# Reading an antibody interface on a YbaB/EbfC protein

The target, a bacterial nucleoid-associated protein of the YbaB/EbfC family: MFEQLREVNKLRKQAAELKREMERITVEVVEGGVKIVMRGDQQVEKIEYDGEAREDLKRAFNKAVKESQKKVAQKLSGLVSGMKIPSI

The starting antibody Fv: VH: EVQLLESGGGLVQPGGSLRLSCAASGFDVSAINMAWVRQAPGKGLEWVSRIKADDGSTHYADSVKGRFTISRDNSKNTLYLQMNSLRAEDTAVYYCAGTSFNLLLEFLGLWSDALAHWGQGTLVTVSS VL: DIQMTQSPSSLSASVGDRVTITCRASQSIDDDLAWYQQKPGKAPKLLIYKASLLQTGVPSRFSGSGSGTEFSLTISGLQPDDFATYYCQQDYSLPYTFGQGTKVEIK

A model of the two together, with the target as the first chain:
């Protein structure tokens, strides 16, 4: 229905705006010689161990986040009975 | 129901021009990324061009850059491909296509430029 | 441009078989890979996106895996309706190139 699709368009734009706001947030945590810089959308920008950059750890963490999100998407797709996810 | 319907294909001489249209229904043509993909007879798929939903920016394959122009008219809910300086190697079925949107996937950051919606295609033949 | 190479170019299989098609990228594309099915005279149909996510309405006998440069599409329990040509496509970097296709023939 066009009315439902126009609502989905509005929600898409609002979600994108919120996502951009989250991406602009940055936190830095230092724990036991490990420094992590993370965005508000949970993406790791930097991992350092004893002052040395660890690109391998950064890639592994971000990959794990993505794979976790894929599992959530797959499970929620299987649970859609009675719940309509706004889509185009 | 999302539907895409191409038109404007036909026979044209080398050096000629042709404009393809893609009428969209069931959604606003500006709501998702829209693309043209072509397939020469008996050959595989070739990405040609896309226009982004967000800012209307356009991108082209090198083989068509400078000769083809993708555009949309939101008041007619129609995507266009203006093809100029046509060559024999441009002979193909041209498909109009679009990405999907799903609010859950958007929230999870899993959107993609994969093409979920396709028209039936329109044949362009460039021959003397 | 990122080159996408599929193998095999064609295969023949029986109903009920498990078939696997592979796609290799000339450089890492993370998981930005889609799979399409195309039947003669028809438009392509999206099966899989993000390497492993099933498109709405696609039967669960289709699955995708891989990341980086090596990817596969698996059809578990091949059906007569699965006779088609299959294409991979990367959507990591413009232009979004396709593989050359794999034709699946039913014995």
């Amino acid at each position: 229905m066009f009315e439902q699709l126009r609502e989905v368009n509005k929600l898409r734009k609002q979600a994108a705006e919120l996502k951009r706001e989250m991406e602009r947030i940055t936190v830095e945590v230092v724990e036991g010689g490990v420094k992590i810089v993370m965005r508000g959308d949970q993406q790791v920008e930097k991992i350092e161990y004893d002052g040395e950059a660890r690109e391998d750890l950064k890639r592994a963490f971000n990959k794990a986040v993505k794979e976790s999100q894929k599992k959530v998407a797959q499970k929620l797709s299987g649970l859609v009975s009675g719940m309509k996810i706004p889509s185009i | 129901e999302v539907q895409l319907l191409e038109s404007g294909g036909g026979l044209v001489q080398p050096g000629g021009s042709l404009r393809l249209s893609c009428a969209a229904s069931g959604f606003d043509v500006s709501a998702i990324n829209m693309a043209w993909v072509r397939q020469a007879p008996g050959k595989g798929l070739e990405w040609v061009s896309r226009i982004k939903a967000d800012d209307g920016s356009t991108h082209y394959a090198d083989s068509v850059k400078g000769r083809f122009t993708i555009s949309r008219d939101n008041s007619k809910n129609t995507l266009y491909l203006q093809m100029n300086s046509l060559r024999a190697e441009d002979t193909a079925v041209y498909y109009c296509a679009g990405t999907s949107f799903n609010l859950l996937l958007e929230f999870l950051g899993l959107w993609s430029d994969a093409l979920a919606h396709w028209g039936q295609g329109t044949l362009v033949t460039v021959s003397s | 441009d990122i080159q996408m190479t599929q193998s095999p170019s064609s295969l023949s299989a029986s109903v009920g078989d498990r078939v696997t098609i592979t796609c290799r990228a000339s450089q890492s594309i993370d998981d930005d890979l889609a799979w399409y099915q195309q039947k003669p005279g028809k438009a392509p149909k999206l099966l899989i996106y993000k390497a492993s996510l099933l498109q709405t309405g696609v039967p669960s006998r289709f699955s995708g895996s891989g990341s980086g440069t090596e990817f596969s599409l698996t059809i578990s329990g091949l059906q007569p309706d699965d006779f088609a040509t299959y294409y991979c496509q990367q959507d990591y970097s413009l232009p979004y190139t396709f593989g050359q296709g794999t034709k699946v023939e039913i014995k």

Residues are numbered sequentially along each chain. All structures and outcomes here come from computation, not experiment.

The site spans two helical stretches of the target, one bearing Arg12 and Lys19, the other running from Lys66 to Val80, plus a tail ending at Ile88. Heavy-chain CDR-H3 reaches all three, while the light chain sits near the target's Lys70. The starting design is the first lead.

## Heavy-chain Gly109 to Asn and Leu110 to Ile

In which direction do these mutations push predicted binding? Upward, and both are kept. Asn109 lightly touches the target's Lys19, as glycine did, and also Asp41 and Gln69. Ile110 trades leucine's packing on Gln69 and Lys70 for lighter contact extending to Ala73. Light-chain Ser52 gains a hydrogen bond to Lys70, but neither mutation can be credited alone.

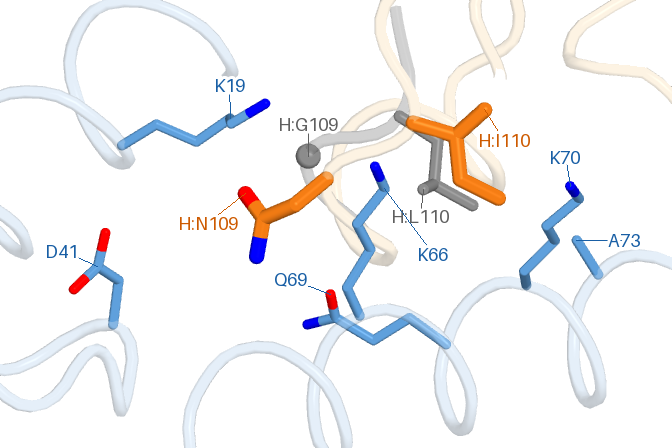
Heavy-chain Gly109 to Asn and Leu110 to Ile near target Lys19, Gln69, Lys70 and Ala73, with old side chains gray, new ones orange and target residues blue. Each close-up shows one of several predicted models, with close polar atoms joined by dashes; the text goes by what most predictions agree on, which may be fewer bonds.

## Heavy-chain Leu108 to Ile and light-chain Asp31 to Glu

Is the binder improved by this pair? It appears not; predicted binding worsens. Ile108 packs on the target's Val72 and Ala73 just as leucine does. In CDR-L1, Asp31 forms salt bridges with both Lys66 and Lys70, whereas the longer glutamate keeps only the second, which may explain the loss.

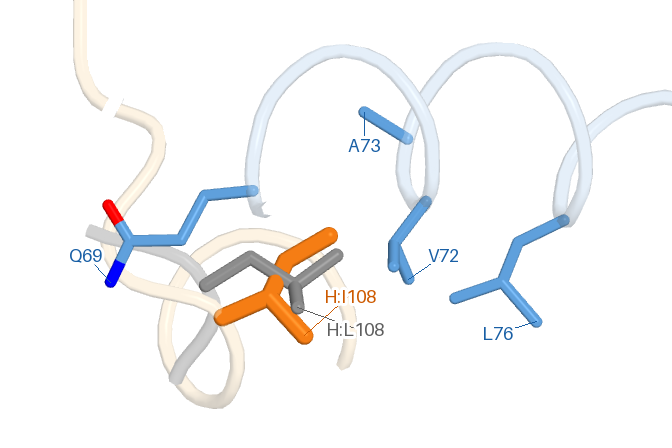
Heavy-chain Leu108 to Ile beside target Val72 and Ala73.

## Heavy-chain Asn102 to Tyr and light-chain Asp30 to Gln

Would this variant be preferred over the current lead? No, the lead is predicted to bind far better. Asn102 grazes the target's Ile85, Pro86 and Ser87, and Asp30 grazes Lys66. The variant cannot be placed reliably on the target, so its contacts offer no explanation.

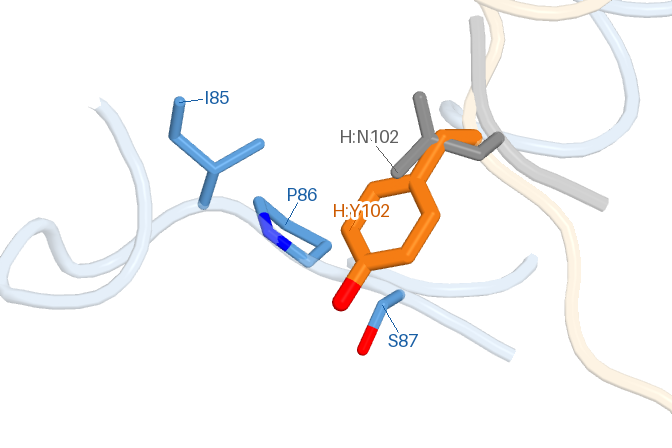
Heavy-chain Asn102 to Tyr with target Ile85, Pro86 and Ser87.

## Heavy-chain Leu103 to Ile and Leu104 to Thr

Which way do these mutations shift affinity? Downward; it is expected to drop. Leu103 packs on the target's Pro86 and shares a backbone hydrogen bond with it, while Leu104 packs on Leu76. Their replacements make only glancing contact. Both branch close to the backbone, which may hinder the loop's fit.

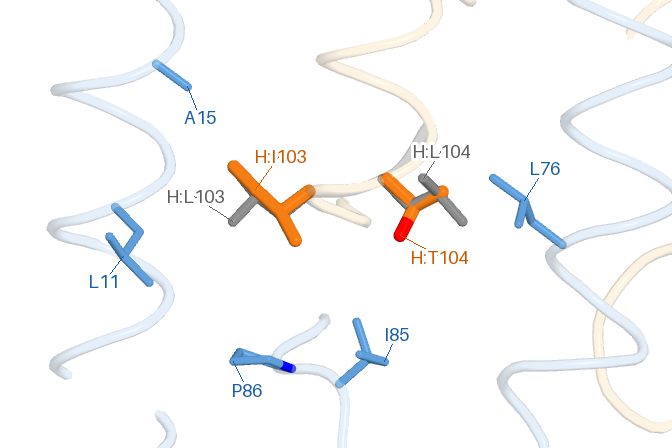
Heavy-chain Leu103 to Ile and Leu104 to Thr near target Leu76, Ile85 and Pro86.

## Heavy-chain Glu106 to Phe

Where does this mutation push predicted binding? Upward, so Phe106 joins the lead. Glutamate forms a salt bridge and a backbone hydrogen bond with the target's Lys19. Phenylalanine instead packs on Ala15, Ala16 and Lys19. Small alanines leave room for a ring to lie against the helix, apparently worth more than the charge pair.

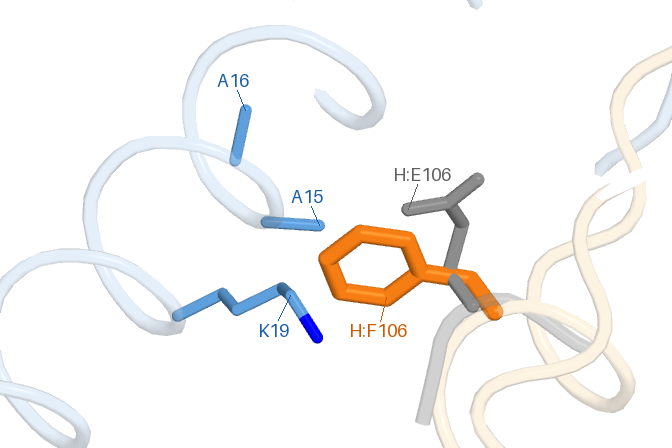
Heavy-chain Glu106 to Phe beside target Ala15, Ala16 and Lys19.

## Heavy-chain Ile110 to Tyr

Does tyrosine here improve the binder? It appears not; modelled binding worsens sharply. Both residues pack on the target's Lys70 and Ala73, but heavy-chain Ala31, Leu108 and Trp111 lose their packing on Asn9, Gln69 and Lys19, respectively. The bulkier ring may nudge the binder out of position.

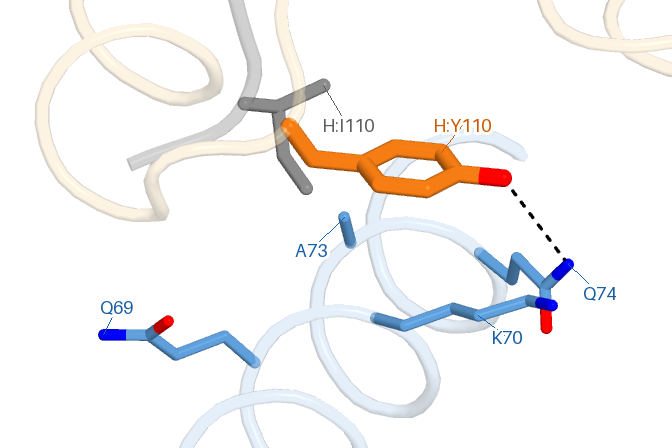
Heavy-chain Ile110 to Tyr beside target Lys70 and Ala73.

## Heavy-chain Asn102 to Asp and Phe106 to Glu

Would this pair be preferred over the current lead? No, the lead binds better in the prediction. Asp102 packs on the target's Ser87, which asparagine only brushes. Glu106 regains its salt bridge to Lys19 but gives up the alanine patch, consistent with the earlier preference for phenylalanine.

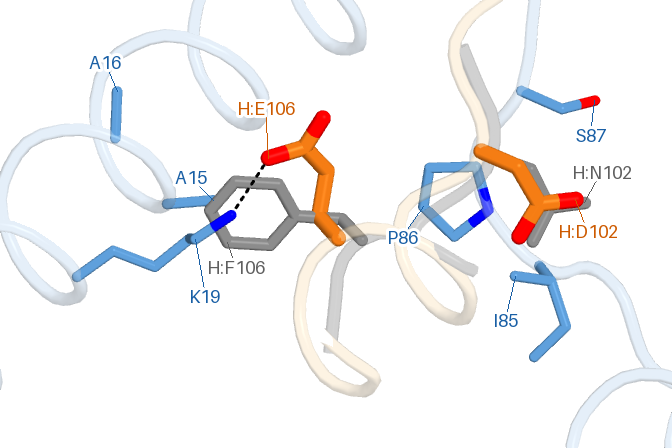
Heavy-chain Asn102 to Asp and Phe106 to Glu near target Ser87, Ala15, Ala16 and Lys19.

## Heavy-chain Leu104 to Glu

Which way would you expect affinity to move? Downward, according to the prediction. Leucine packs on the target's Leu76, whereas glutamate merely skims Leu76, Val80 and Ile85, nonpolar residues that offer its charge no partner. Neighbouring heavy-chain Leu103 also loses its hold on Pro86.

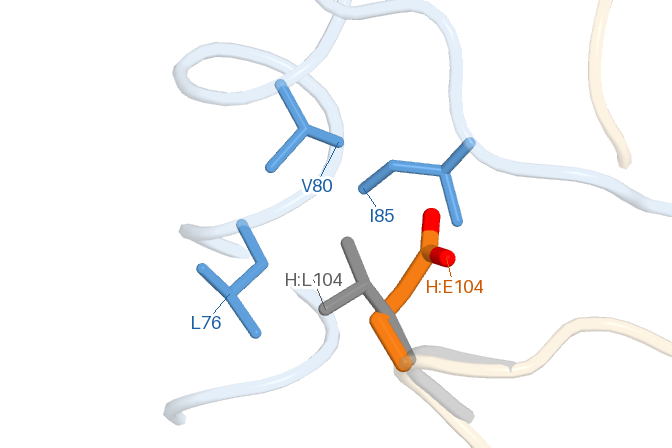
Heavy-chain Leu104 to Glu near target Leu76, Val80 and Ile85.

## Heavy-chain Ala53 to Thr and Leu104 to Phe

In which direction do these mutations push modelled binding? Upward, and both carry forward. In CDR-H2, Thr53 just reaches the target's Arg12, where alanine has no lasting contact. Phe104 exchanges packing on Leu76 for Val72, Ala73 and Val80. Broader nonpolar coverage is a plausible cause, though threonine may contribute.

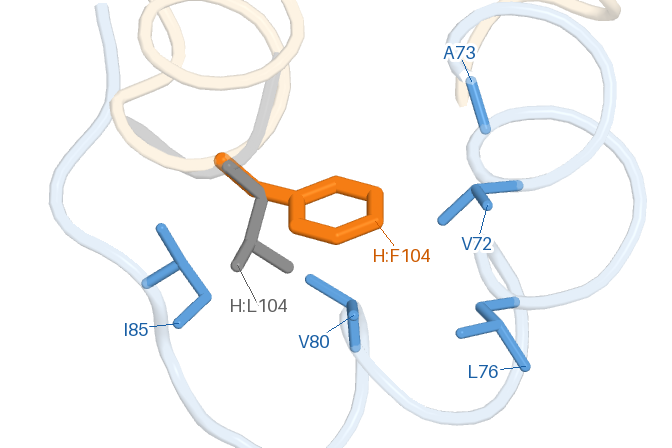
Heavy-chain Leu104 to Phe among target Val72, Ala73, Leu76 and Val80.

## Light-chain Ser52 to Glu

Is the binder improved by this CDR-L2 mutation? It appears not; predicted binding hardly changes, and serine stays. Hydrogen bonds to the target's Lys70 and Gln74 give way to packing and a salt bridge with Lys70. The new charge also lies near the target's Glu67, so gains and costs may cancel.

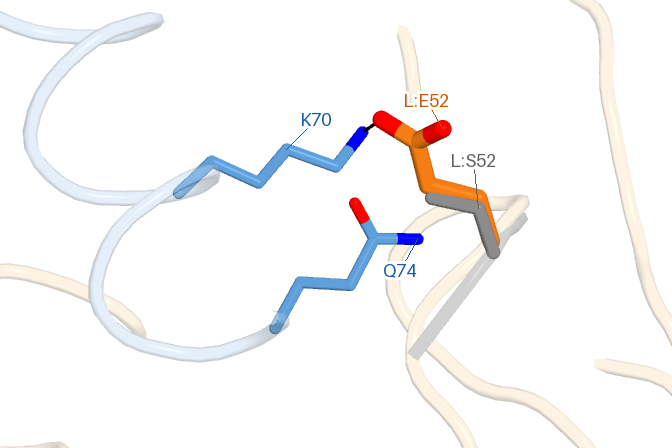
Light-chain Ser52 to Glu beside target Lys70 and Gln74.

## Heavy-chain Phe27 to Trp

Would this CDR-H1 variant be preferred over the current lead? No; neither is predicted to bind better, so phenylalanine remains. Phe27 packs on the target's Ile88, and tryptophan on Leu5 instead. Heavy-chain Val2 picks up Ile88 as Phe101 loses it, suggesting an even exchange.

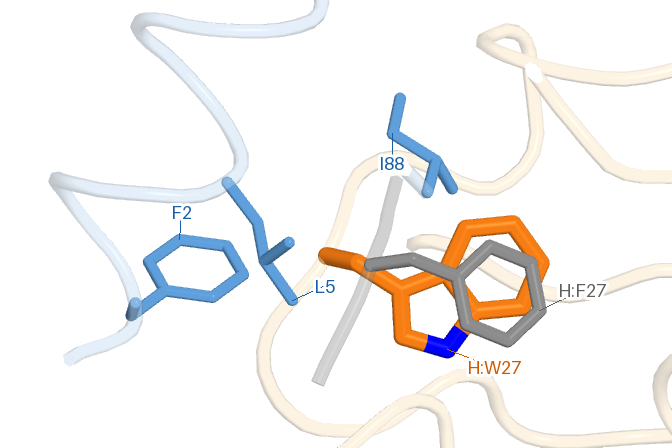
Heavy-chain Phe27 to Trp near target Leu5 and Ile88.

## Heavy-chain Phe104 to Leu and Asn109 to Gly

Which way do these two reversions shift affinity? Downward; it is computed to fall. Leu104 returns to the target's Leu76, abandoning Val72, Ala73 and Val80. Glycine loses the hydrogen bond that Asn109 now makes to Lys19. Either loss could matter.

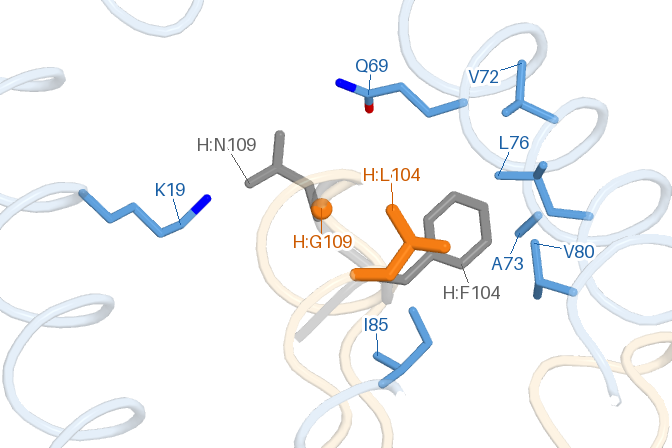
Heavy-chain Phe104 to Leu and Asn109 to Gly near target Val72, Ala73, Leu76, Val80 and Lys19.

## Heavy-chain Trp111 to Glu

Where does this mutation push predicted binding? Upward, and Glu111 enters the lead. Neither residue touches the target consistently in this comparison, so direct contact cannot explain it. Heavy-chain Phe107 gains packing on the target's Leu18, and Ile110 on Lys70 and Ala73, hinting that CDR-H3 settles more snugly.

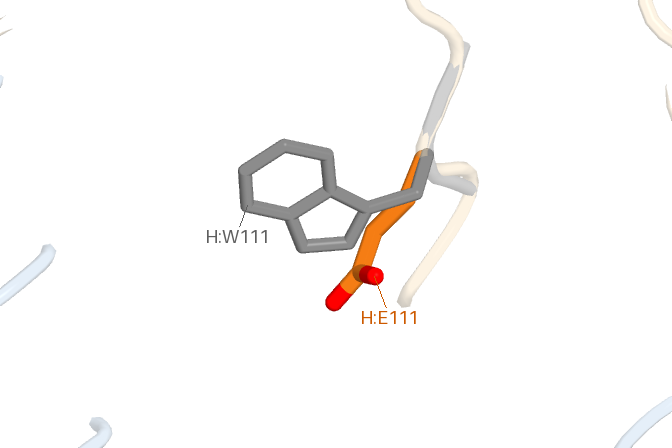
Heavy-chain Trp111 to Glu, with no target residue near enough to draw.

## Heavy-chain Ala31 to Val and Phe104 to Leu

Does this pair improve the binder? It appears not; predicted binding is much weaker. Val31 keeps alanine's contacts with the target's Asn9 and Arg12 and adds Ile88, which heavy-chain Phe101 loses. Leu104 only brushes Val80 and Ile85, where phenylalanine packs on both and on Ala73. Thr53 also loses a hydrogen bond to Arg12. The cost cannot be divided between the mutations.

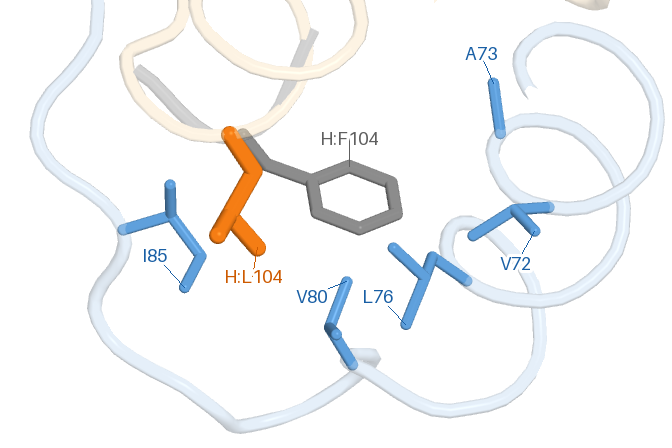
Heavy-chain Phe104 to Leu near target Ala73, Val80 and Ile85.

## Heavy-chain Asp54 to Trp and Phe106 to Trp

Would this variant be preferred over the current lead? No, the lead is expected to bind far better. In CDR-H2, Trp54 packs on the target's Arg12 and Lys13 but forfeits aspartate's salt bridge to Arg12. Of phenylalanine's partners, Trp106 keeps only Ala15, and heavy-chain Phe107 loses Ala15 and Leu18. The larger ring may fit this helix poorly.

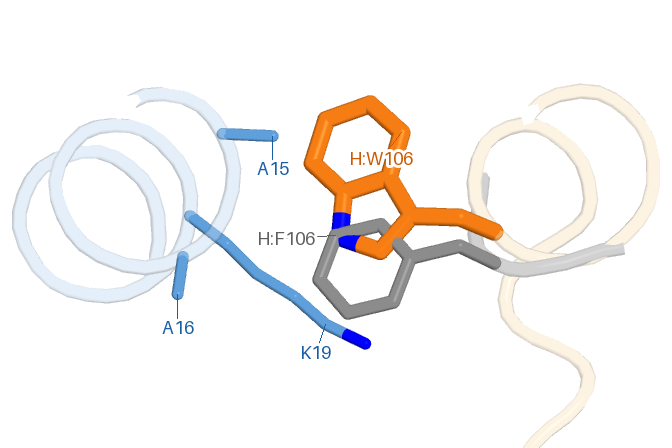
Heavy-chain Phe106 to Trp beside target Ala15, Ala16 and Lys19.

## Heavy-chain Asp54 to Leu and Phe104 to Trp

Which way would you expect these mutations to move affinity? Steeply downward, in the prediction. Leu54 packs on the target's Lys13, again sacrificing the Arg12 salt bridge. Trp104 keeps Ile85 but trades Ala73 and Val80 for Leu76. Two large losses involving Asp54 suggest that its charge matters, although neither isolates it.

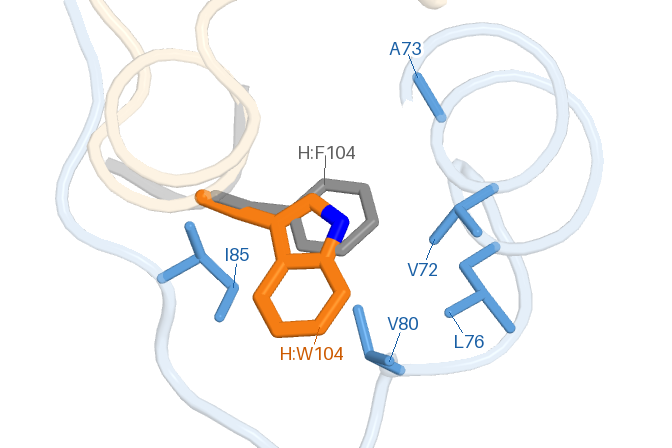
Heavy-chain Phe104 to Trp among target Ala73, Leu76, Val80 and Ile85.

## Heavy-chain Asn102 to Ile

In which direction does this mutation push predicted binding? Downward. Both residues pack on the target's Ser87, so the local contact explains little. Heavy-chain Phe104 leaves Ala73 and picks up Leu76 and Ser77, suggesting that Asn102 helps shape the loop.

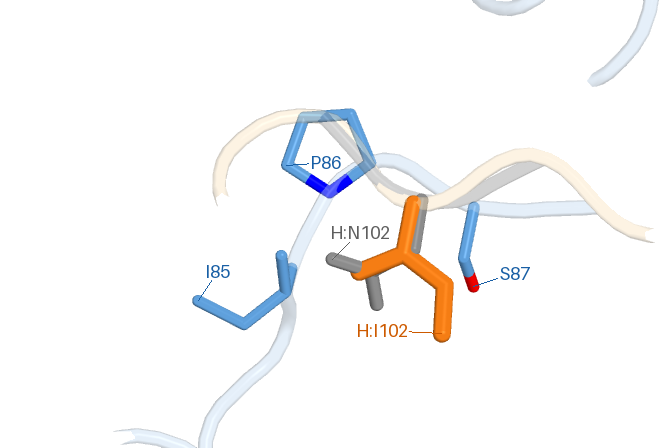
Heavy-chain Asn102 to Ile beside target Ile85, Pro86 and Ser87.

## What this target wants

The best design carries heavy-chain Thr53, Phe104, Phe106, Asn109, Ile110 and Glu111, with the light chain unchanged. It has a confidently modelled interface and is predicted to bind far better than the start.

Its sequence: VH: EVQLLESGGGLVQPGGSLRLSCAASGFDVSAINMAWVRQAPGKGLEWVSRIKTDDGSTHYADSVKGRFTISRDNSKNTLYLQMNSLRAEDTAVYYCAGTSFNLFLFFLNIESDALAHWGQGTLVTVSS VL: DIQMTQSPSSLSASVGDRVTITCRASQSIDDDLAWYQQKPGKAPKLLIYKASLLQTGVPSRFSGSGSGTEFSLTISGLQPDDFATYYCQQDYSLPYTFGQGTKVEIK

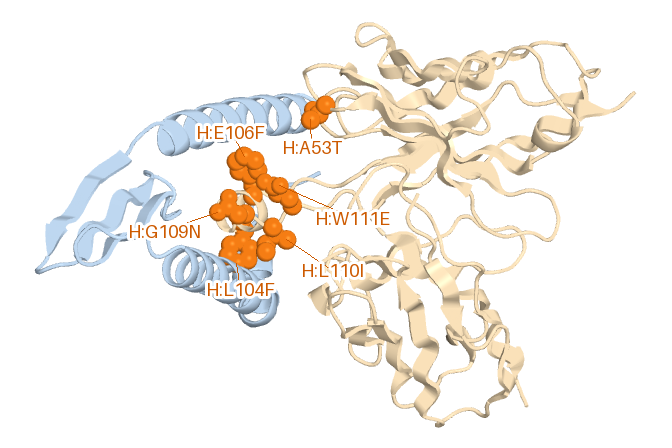
The final complex, with the target pale blue, the binder pale orange and side chains that differ from the start as orange spheres.

The predictions favor a largely nonpolar CDR-H3. Heavy-chain Phe104 covers the target's Ala73, Val80 and Ile85, Phe106 lies over Ala15 and Ala16, and aliphatic Leu108 and Ile110 meet the helix around Ala73. Heavy-chain Phe101 and Leu103 hold the target's tail through packing and backbone hydrogen bonds, with asparagine preferred between them.

Polar partners surround this core: heavy-chain Thr53 and Asp54 for the target's Arg12, heavy-chain Asn109 for Lys19, and light-chain Asp31 and Ser52 for Lys70. Glutamate is favored over tryptophan at heavy-chain 111, apparently indirectly.

In the heavy chain, the predictions argue against glutamate at 104 or 106, tyrosine at 110 and isoleucine at 102. With less certainty, because the mutations came in pairs, they also discourage removing the charge at 54 or enlarging either 104 or 106 to tryptophan.